# Design review: a minibinder against Cas2 from Negativicutes

The target is the CRISPR-associated endoribonuclease Cas2 from Negativicutes, possibly a single domain of it.

Target sequence: MRLILMFDLPTNTSTDKKNYNTFKKHIVNLGFCMLQYSIYTRIVKNNDDADKYIHRLKYNIPPKGSIRLLKITEKQYSNMLILQGNITYSEQLLENINQIIDL

Starting binder sequence: DQEIIEILFILLDYLEMFQDFIEDMIDELEEEEKPEDPPEHHHHHHEHIIHFFRQLLQILQQLMILLQIFIEILEQNQ

The two are predicted to dock like this:
């Protein structure tokens, strides 16, 4: 199971920028990895584990903007199509490790 | 593989607990540096220790990323 965290937060004021940076630091501390700008993911064990992270995320919700969380299966995540752009560092590591295992 | 996946999730939980502990230590050290004492004695007293703990937090974050990659690999092989 994987959590997909998506946000659109304002950065117009210095307070908005501070809240944006505090939120990003918080989600990285929770083990979320950036997929794309403002889209982060984390593997979770099950629904109870997902609920733990949902509760922890609520501690530092910025007062403005949009924050969304989607729960998907690892099969659904692994089937993600990359229609344009480069793979992430984490995706490159996954491919490298898989190549080593096949050897 | 399911047993290995469970161990990796347990290890992730321990890394998070250790990260929380390190952040609590940083918070305590920063509170001790609040200026009730003369500045010349305290300006950088704990700064080196806090810097070390912040570097340790970065290492822990990278380990958590690596563990998630291993879990993903094992789940894809099922």

Structures and binding outcomes alike are computed from models, not measured, so every effect below is a prediction.

## p.Arg54His

The mutation p.Arg54His may render the binder, relative to the running best (here the starting design), about equally potent at binding the target. The running best stays as it is. Binder Arg54, on helix 2, has no lasting contact with the target, and His54 only grazes target Lys25. With so little interface at stake before or after, a flat prediction is unsurprising.

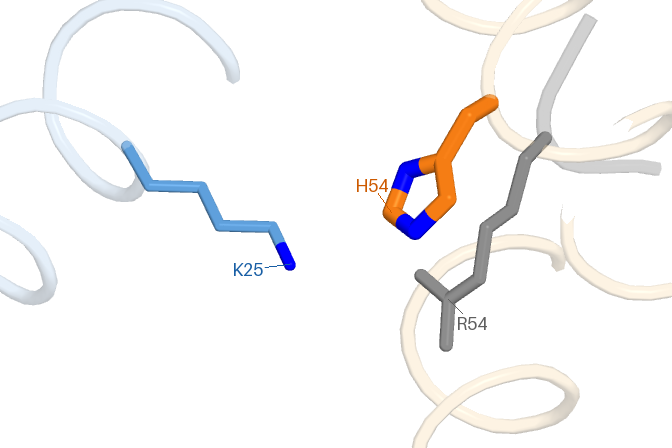
Close-up of p.Arg54His, with the old side chain in gray, the new one in orange and target Lys25 in blue. In every panel, a dashed line is a polar contact in that particular model; the text goes by what most predictions agree on, which may be fewer bonds.

## p.Phe9His and p.Gln61Leu

For p.Phe9His combined with p.Gln61Leu, predicted binding to the target is lower, and neither mutation is kept. In the running best, binder Phe9 on helix 1 rests against target Ile43, Val44 and Lys45, while binder Gln61 on helix 2 hydrogen-bonds to target Asn29. The mutant has no reliable modelled placement, so its new contacts are unknown. A likely reason is mismatched polarity: histidine is less greasy than phenylalanine, and leucine cannot hydrogen-bond through its side chain. The pair does not show which change matters more.

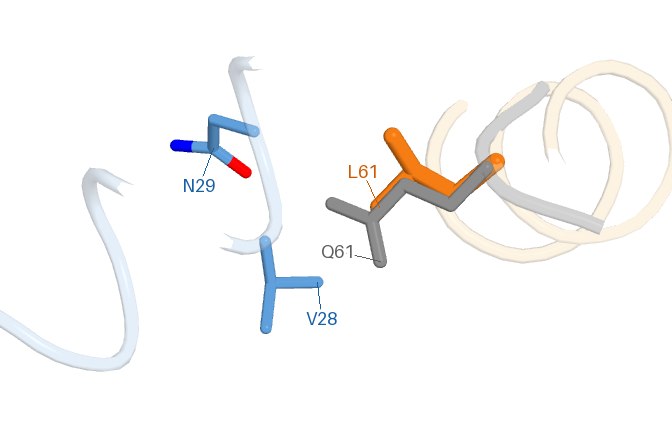
Close-up of p.Gln61Leu laid onto the earlier design's pose, with target Val28 and Asn29.

## p.Glu23Gln and p.Ile65Met

Note on p.Glu23Gln with p.Ile65Met: predicted binding goes up, and the double mutant becomes the running best. On helix 1, binder Glu23 hydrogen-bonds to target Asn29, and Gln23 keeps only a faint touch there. On helix 2, binder Ile65 sits against target Cys33, and Met65 also reaches target Tyr89 and Ser90. Elsewhere, binder Glu16 loses its salt bridge with target Lys52. Methionine's longer side chain plausibly helps by covering more surface, but the mutations come together, so neither can be credited alone.

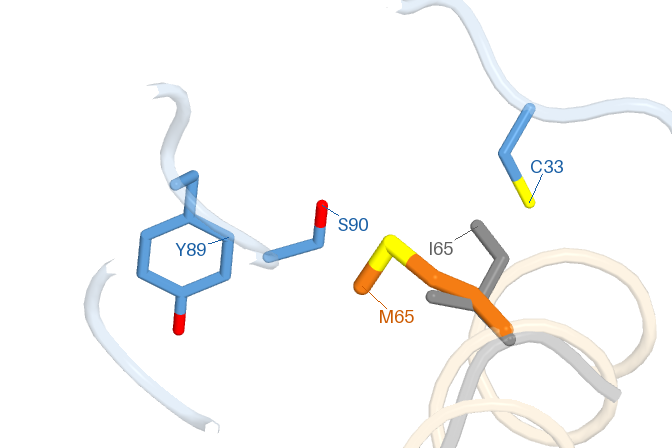
Close-up of p.Ile65Met, with target Cys33, Tyr89 and Ser90.

## p.Glu16Gln

Effect of p.Glu16Gln on target engagement: predicted to be improved relative to the running best, so this mutation is carried forward. Binder Glu16, on helix 1, forms salt bridges with target Arg42 and Arg56 and contacts target Tyr53. Gln16 gives up those salt bridges, but hydrogen-bonds to target Arg42 and the backbone of target Asn29, and lies against target Leu30 and Tyr53. Binder Gln19 and Gln23 also gain hydrogen bonds to target Asn29. The inference is that a neutral polar side chain suits this mixed surface better than a charged one.

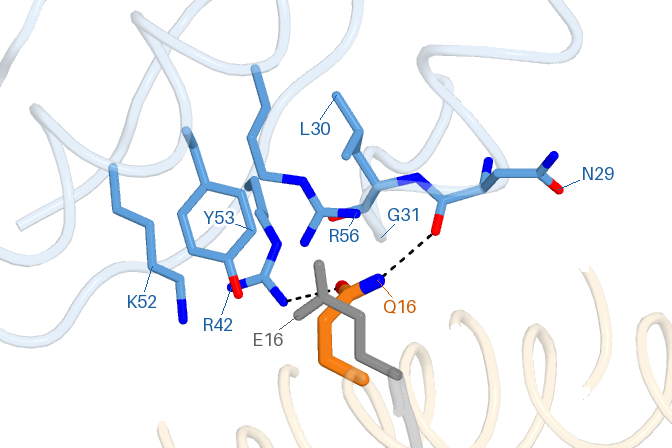
Close-up of p.Glu16Gln, with target Asn29, Leu30, Gly31, Arg42, Lys52, Tyr53 and Arg56.

## p.Leu12Phe and p.Asp13Glu

The mutations p.Leu12Phe and p.Asp13Glu together may render the binder, relative to the running best, much less potent at binding the target. They are dropped. Both positions are on helix 1. Binder Leu12 lightly touches target Arg42 and Ile43, and binder Asp13 lies near target Asp49, a like charge. The mutant's modelled placement is not trustworthy. Both new side chains are larger, so crowding is a reasonable guess, though the pair cannot say at which position.

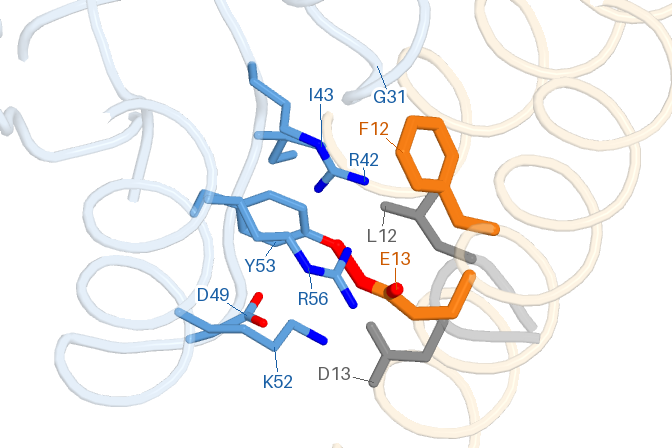
Close-up of p.Asp13Glu and p.Leu12Phe, with target Gly31, Arg42, Ile43, Asp49, Lys52, Tyr53 and Arg56.

## p.Met65Tyr and p.Gln68Tyr

For p.Met65Tyr combined with p.Gln68Tyr, predicted binding to the target is far lower, and the running best stands. On helix 2, binder Met65 covers target Cys33 and Tyr89. Binder Gln68 hydrogen-bonds to the backbone of target Gly31 and Ile43 and also rests on Ile43. No dependable placement emerges for the tyrosines. Two bulky, rigid rings may not fit where a flexible methionine and a slimmer glutamine do, but the separate effects remain unknown.

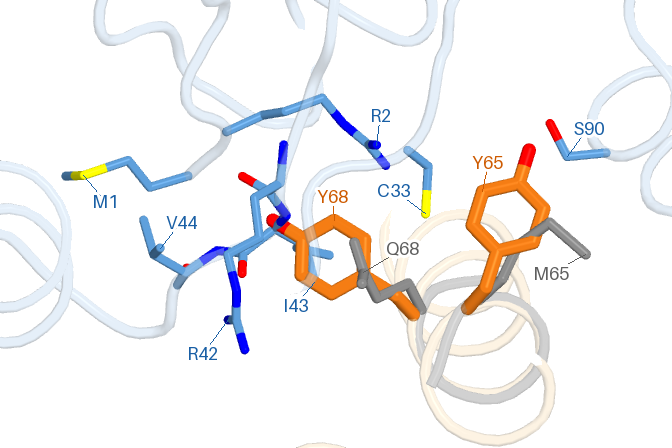
Close-up of p.Gln68Tyr and p.Met65Tyr laid onto the earlier design's pose, with target Met1, Arg2, Cys33, Arg42, Ile43, Val44 and Ser90.

## p.Gln16Asp

Note on p.Gln16Asp: predicted binding goes down sharply, and Gln16 is retained. Binder Gln16 hydrogen-bonds to target Arg42 and the backbone of target Asn29 while lying against target Leu30 and Tyr53. Asp16 replaces all of this with a salt bridge to target Arg56. Aspartate is shorter as well as charged, so it probably cannot cover the same mixed surface. Here the loss belongs to a single mutation, and one attractive charge pair does not offset it.

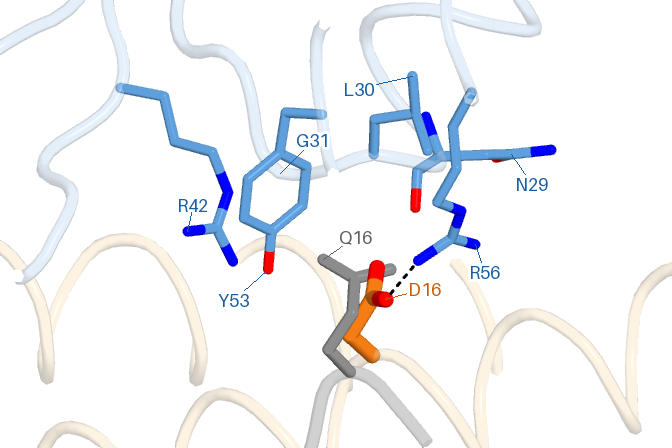
Close-up of p.Gln16Asp, with target Asn29, Leu30, Gly31, Arg42, Tyr53 and Arg56.

## p.Glu33Gln

Effect of p.Glu33Gln on target engagement: predicted to be comparable to the running best, which is left unchanged. Binder Glu33, at the far end of helix 1, has no lasting contact with the target, and neither does Gln33. Removing a negative charge this far from the interface has little to act on.

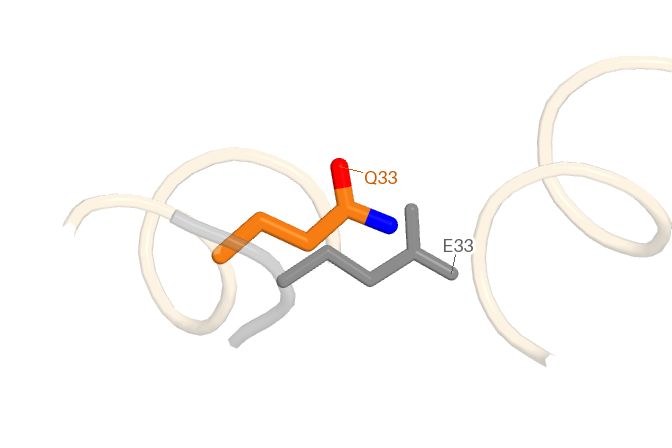
Close-up of p.Glu33Gln, where no target residue is close enough to be drawn.

## p.Asp13Tyr

The mutation p.Asp13Tyr may render the binder, relative to the running best, much less potent at binding the target, and it is not kept. Binder Asp13 sits near target Asp49, so its negative charge looks unfavorable on paper. Tyrosine removes that charge, yet the mutant has no reliable modelled placement. The likeliest explanation is size: a large aromatic ring is a poor substitute for a small side chain here.

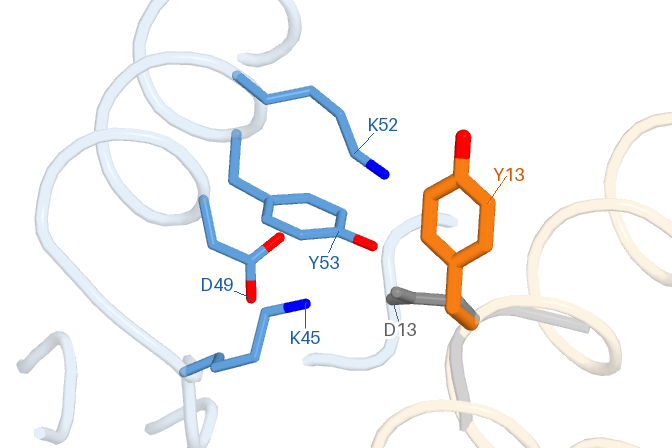
Close-up of p.Asp13Tyr laid onto the earlier design's pose, with target Lys45, Asp49, Lys52 and Tyr53.

## p.Gln16Tyr

For p.Gln16Tyr, predicted binding to the target is far lower, and Gln16 stays. Tyr16 lies against target Asn29, Leu30 and Arg56, but the hydrogen bonds of Gln16 to target Arg42 and the Asn29 backbone are gone. Around it, binder Glu6 gains a salt bridge with target Lys45, and binder Asp13 and Gln23 gain hydrogen bonds to target Tyr53 and Lys25. In exchange, binder Gln19 and Gln23 lose theirs to target Asn29, and binder Asp20 loses its salt bridge with target Arg56. The bulkier ring probably disturbs this well-matched region, and the new contacts do not make up for it.

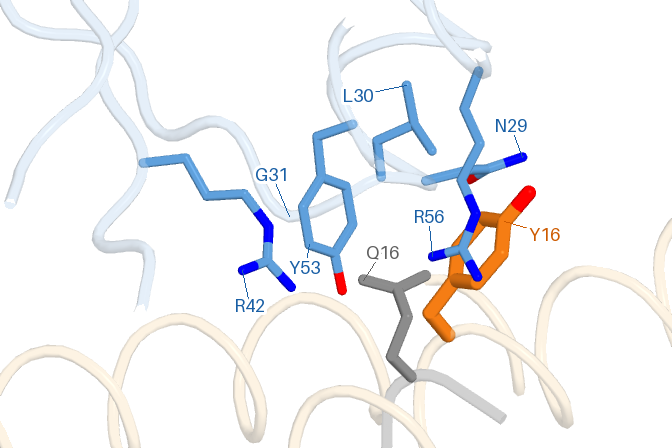
Close-up of p.Gln16Tyr, with target Asn29, Leu30, Gly31, Arg42, Tyr53 and Arg56.

## p.Glu72Phe

Note on p.Glu72Phe: predicted binding stays about put, and the running best keeps Glu72. On helix 2, binder Glu72 forms a salt bridge with target Arg2, sits near the like charge of target Glu74, and touches target Tyr77 and Leu94. Phe72 leans on target Tyr77 and Ser78 instead, while binder Gln76 gains a hydrogen bond to target Ser78. Losing an attractive charge pair and a repulsive one together may roughly cancel out.

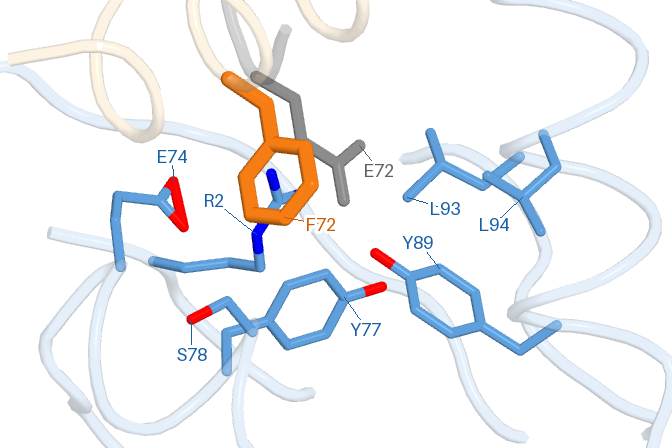
Close-up of p.Glu72Phe, with target Arg2, Glu74, Tyr77, Ser78, Tyr89, Leu93 and Leu94.

## p.Phe9Tyr and p.Leu66Phe

Effect of p.Phe9Tyr with p.Leu66Phe on target engagement: predicted to be strongly reduced relative to the running best, so both are dropped. Binder Phe9 covers target Ile43, Val44 and Lys45, and binder Leu66, on helix 2, lightly touches target Leu93. The mutant cannot be placed with confidence. Tyrosine adds a polar hydroxyl to a greasy contact, and phenylalanine adds bulk at position 66. Either could be at fault, and the pair does not separate them.

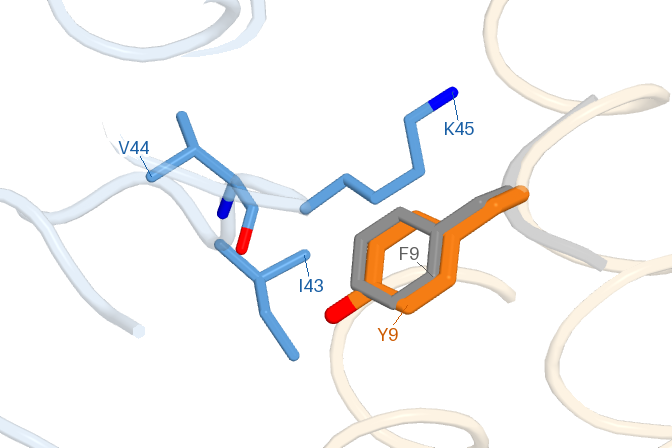
Close-up of p.Phe9Tyr laid onto the earlier design's pose, with target Ile43, Val44 and Lys45.

## p.Phe70Ile

The mutation p.Phe70Ile may render the binder, relative to the running best, about equally potent at binding the target, and Phe70 is retained. Binder Phe70, on helix 2, makes only slight contact with target Ile97, and Ile70 makes none that lasts. So marginal a contact probably contributes little.

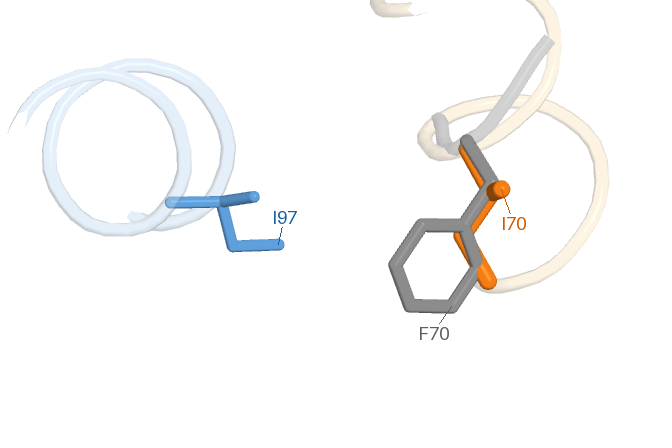
Close-up of p.Phe70Ile, with target Ile97.

## p.Phe70Ser

For p.Phe70Ser, predicted binding to the target is about steady, and the running best is unchanged. Ser70, like Ile70, has no lasting contact with the target. Serine is small and polar where phenylalanine is large and greasy, so the position appears tolerant of very different chemistry, as expected of a residue at the margin of the interface.

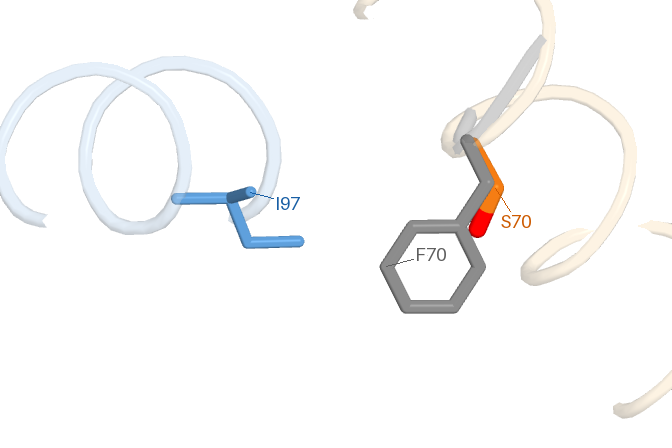
Close-up of p.Phe70Ser, with target Ile97.

## p.Gln16Arg

Note on p.Gln16Arg: predicted binding goes down by a wide margin, and Gln16 is kept. The mutant has no dependable placement, so its contacts cannot be read. Arginine brings a positive charge towards target Arg42 and Arg56, and repulsion is the simplest explanation.

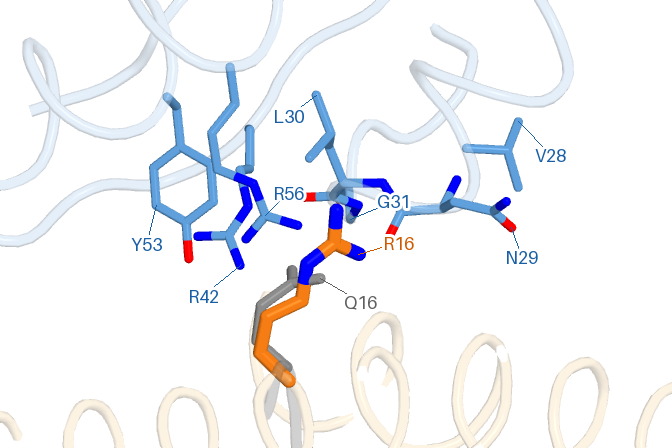
Close-up of p.Gln16Arg laid onto the earlier design's pose, with target Val28, Asn29, Leu30, Gly31, Arg42, Tyr53 and Arg56.

## p.Gln62Ile

Effect of p.Gln62Ile on target engagement: predicted to be improved relative to the running best, and Ile62 is carried forward. Binder Gln62, on helix 2, has no lasting contact, whereas Ile62 settles against target Ile97. Binder Gln58 and Gln61 now meet target Ile100, and binder Met65 reaches target Leu93. Some contacts go: Met65 with target Tyr89, binder Ile69 with target Ser90, and binder Glu72 with target Leu94. A greasy side chain facing a greasy patch is the likely gain.

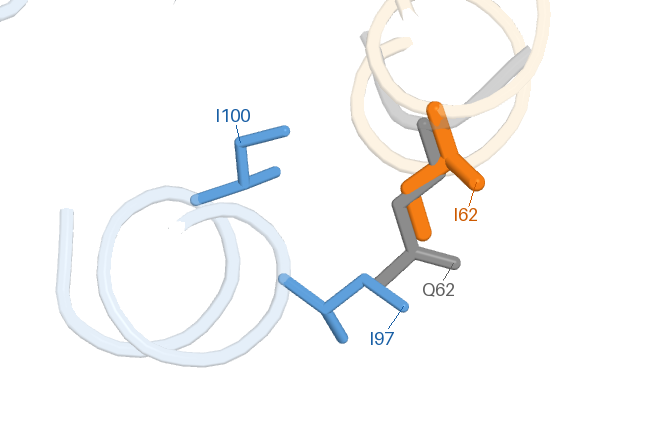
Close-up of p.Gln62Ile, with target Ile97 and Ile100.

## p.Gln19Val and p.Glu72Ser

The mutations p.Gln19Val and p.Glu72Ser together may render the binder, relative to the running best, more potent at binding the target, and both are carried forward. On helix 1, Val19 still rests on target Asn29 but loses Gln19's hydrogen bond. On helix 2, Glu72 gives up its salt bridge with target Arg2, and Ser72 hydrogen-bonds to target Arg2 and Glu74. Binder Gln58 also gains a hydrogen bond to the backbone of target Ile101. Removing a negative charge beside target Glu74 may help, but the pair does not isolate it.

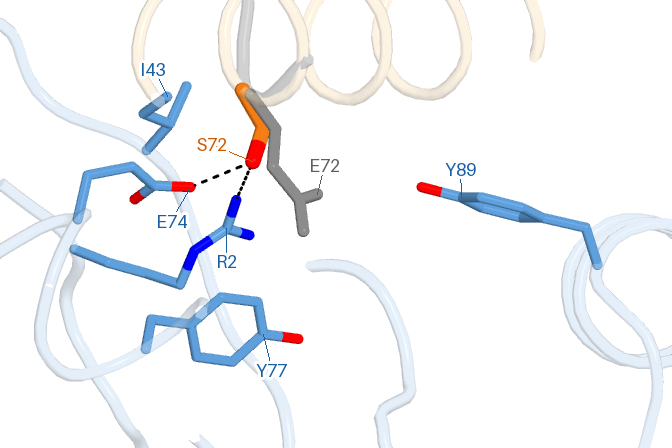
Close-up of p.Glu72Ser, with target Arg2, Ile43, Glu74, Tyr77 and Tyr89.

## p.Phe18Met and p.Gln58Ala

For p.Phe18Met combined with p.Gln58Ala, predicted binding to the target is about steady, and neither is adopted. Binder residue 18, on helix 1, lacks lasting target contact either way. On helix 2, Ala58 loses Gln58's hydrogen bond to the backbone of target Ile101 and only skims target Ile100. Binder Gln23 gains contact with target Asn29, which may partly compensate.

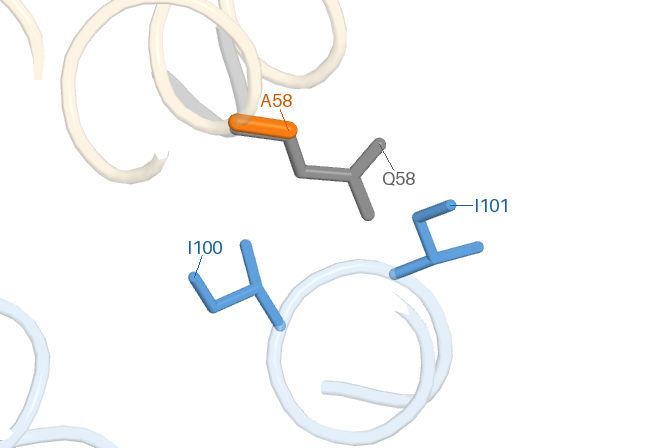
Close-up of p.Gln58Ala, with target Ile100 and Ile101.

## The final design

The best design overall carries p.Glu16Gln, p.Gln19Val, p.Glu23Gln, p.Gln62Ile, p.Ile65Met and p.Glu72Ser. Its predicted binding is far better than the starting design's, and its modelled interface is confident.

Final binder sequence: DQEIIEILFILLDYLQMFVDFIQDMIDELEEEEKPEDPPEHHHHHHEHIIHFFRQLLQILQILMMLLQIFISILEQNQ

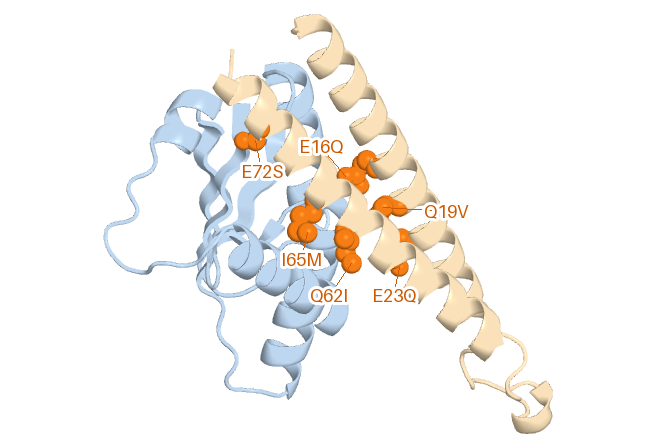
The whole final complex, with the target in pale blue, the binder in pale orange and the side chains that differ from the start as orange spheres.

## What this target wants from a binder

The predictions favor a neutral, polar, mid-sized side chain at binder position 16, facing target Asn29, Leu30, Arg42 and Tyr53. This is the best-supported lesson: glutamine outperforms glutamate, aspartate, tyrosine and arginine there, each in a single-mutation comparison.

They also favor greasy contact along helix 2. Isoleucine at position 62, against target Ile97 and Ile100, is supported on its own. Methionine at position 65, near target Cys33, Leu93 and Asn96, arrives in a pair, so its share is uncertain. At position 9, phenylalanine against target Ile43, Val44 and Lys45 looks worth keeping, though both replacements were modelled alongside other changes.

Near target Arg2 and Glu74, serine at position 72 is a reasonable choice, again with shared credit; phenylalanine there is merely neutral. Gln61 and Gln68 offer hydrogen bonds that look worth preserving, but their replacements were never modelled alone.

What to avoid is bulk at position 13, where tyrosine alone is predicted to be very costly despite relieving a like charge, and charge or an aromatic ring at position 16. Positions 33, 54 and 70 look tolerant of the changes modelled, so they are poor places to seek large gains.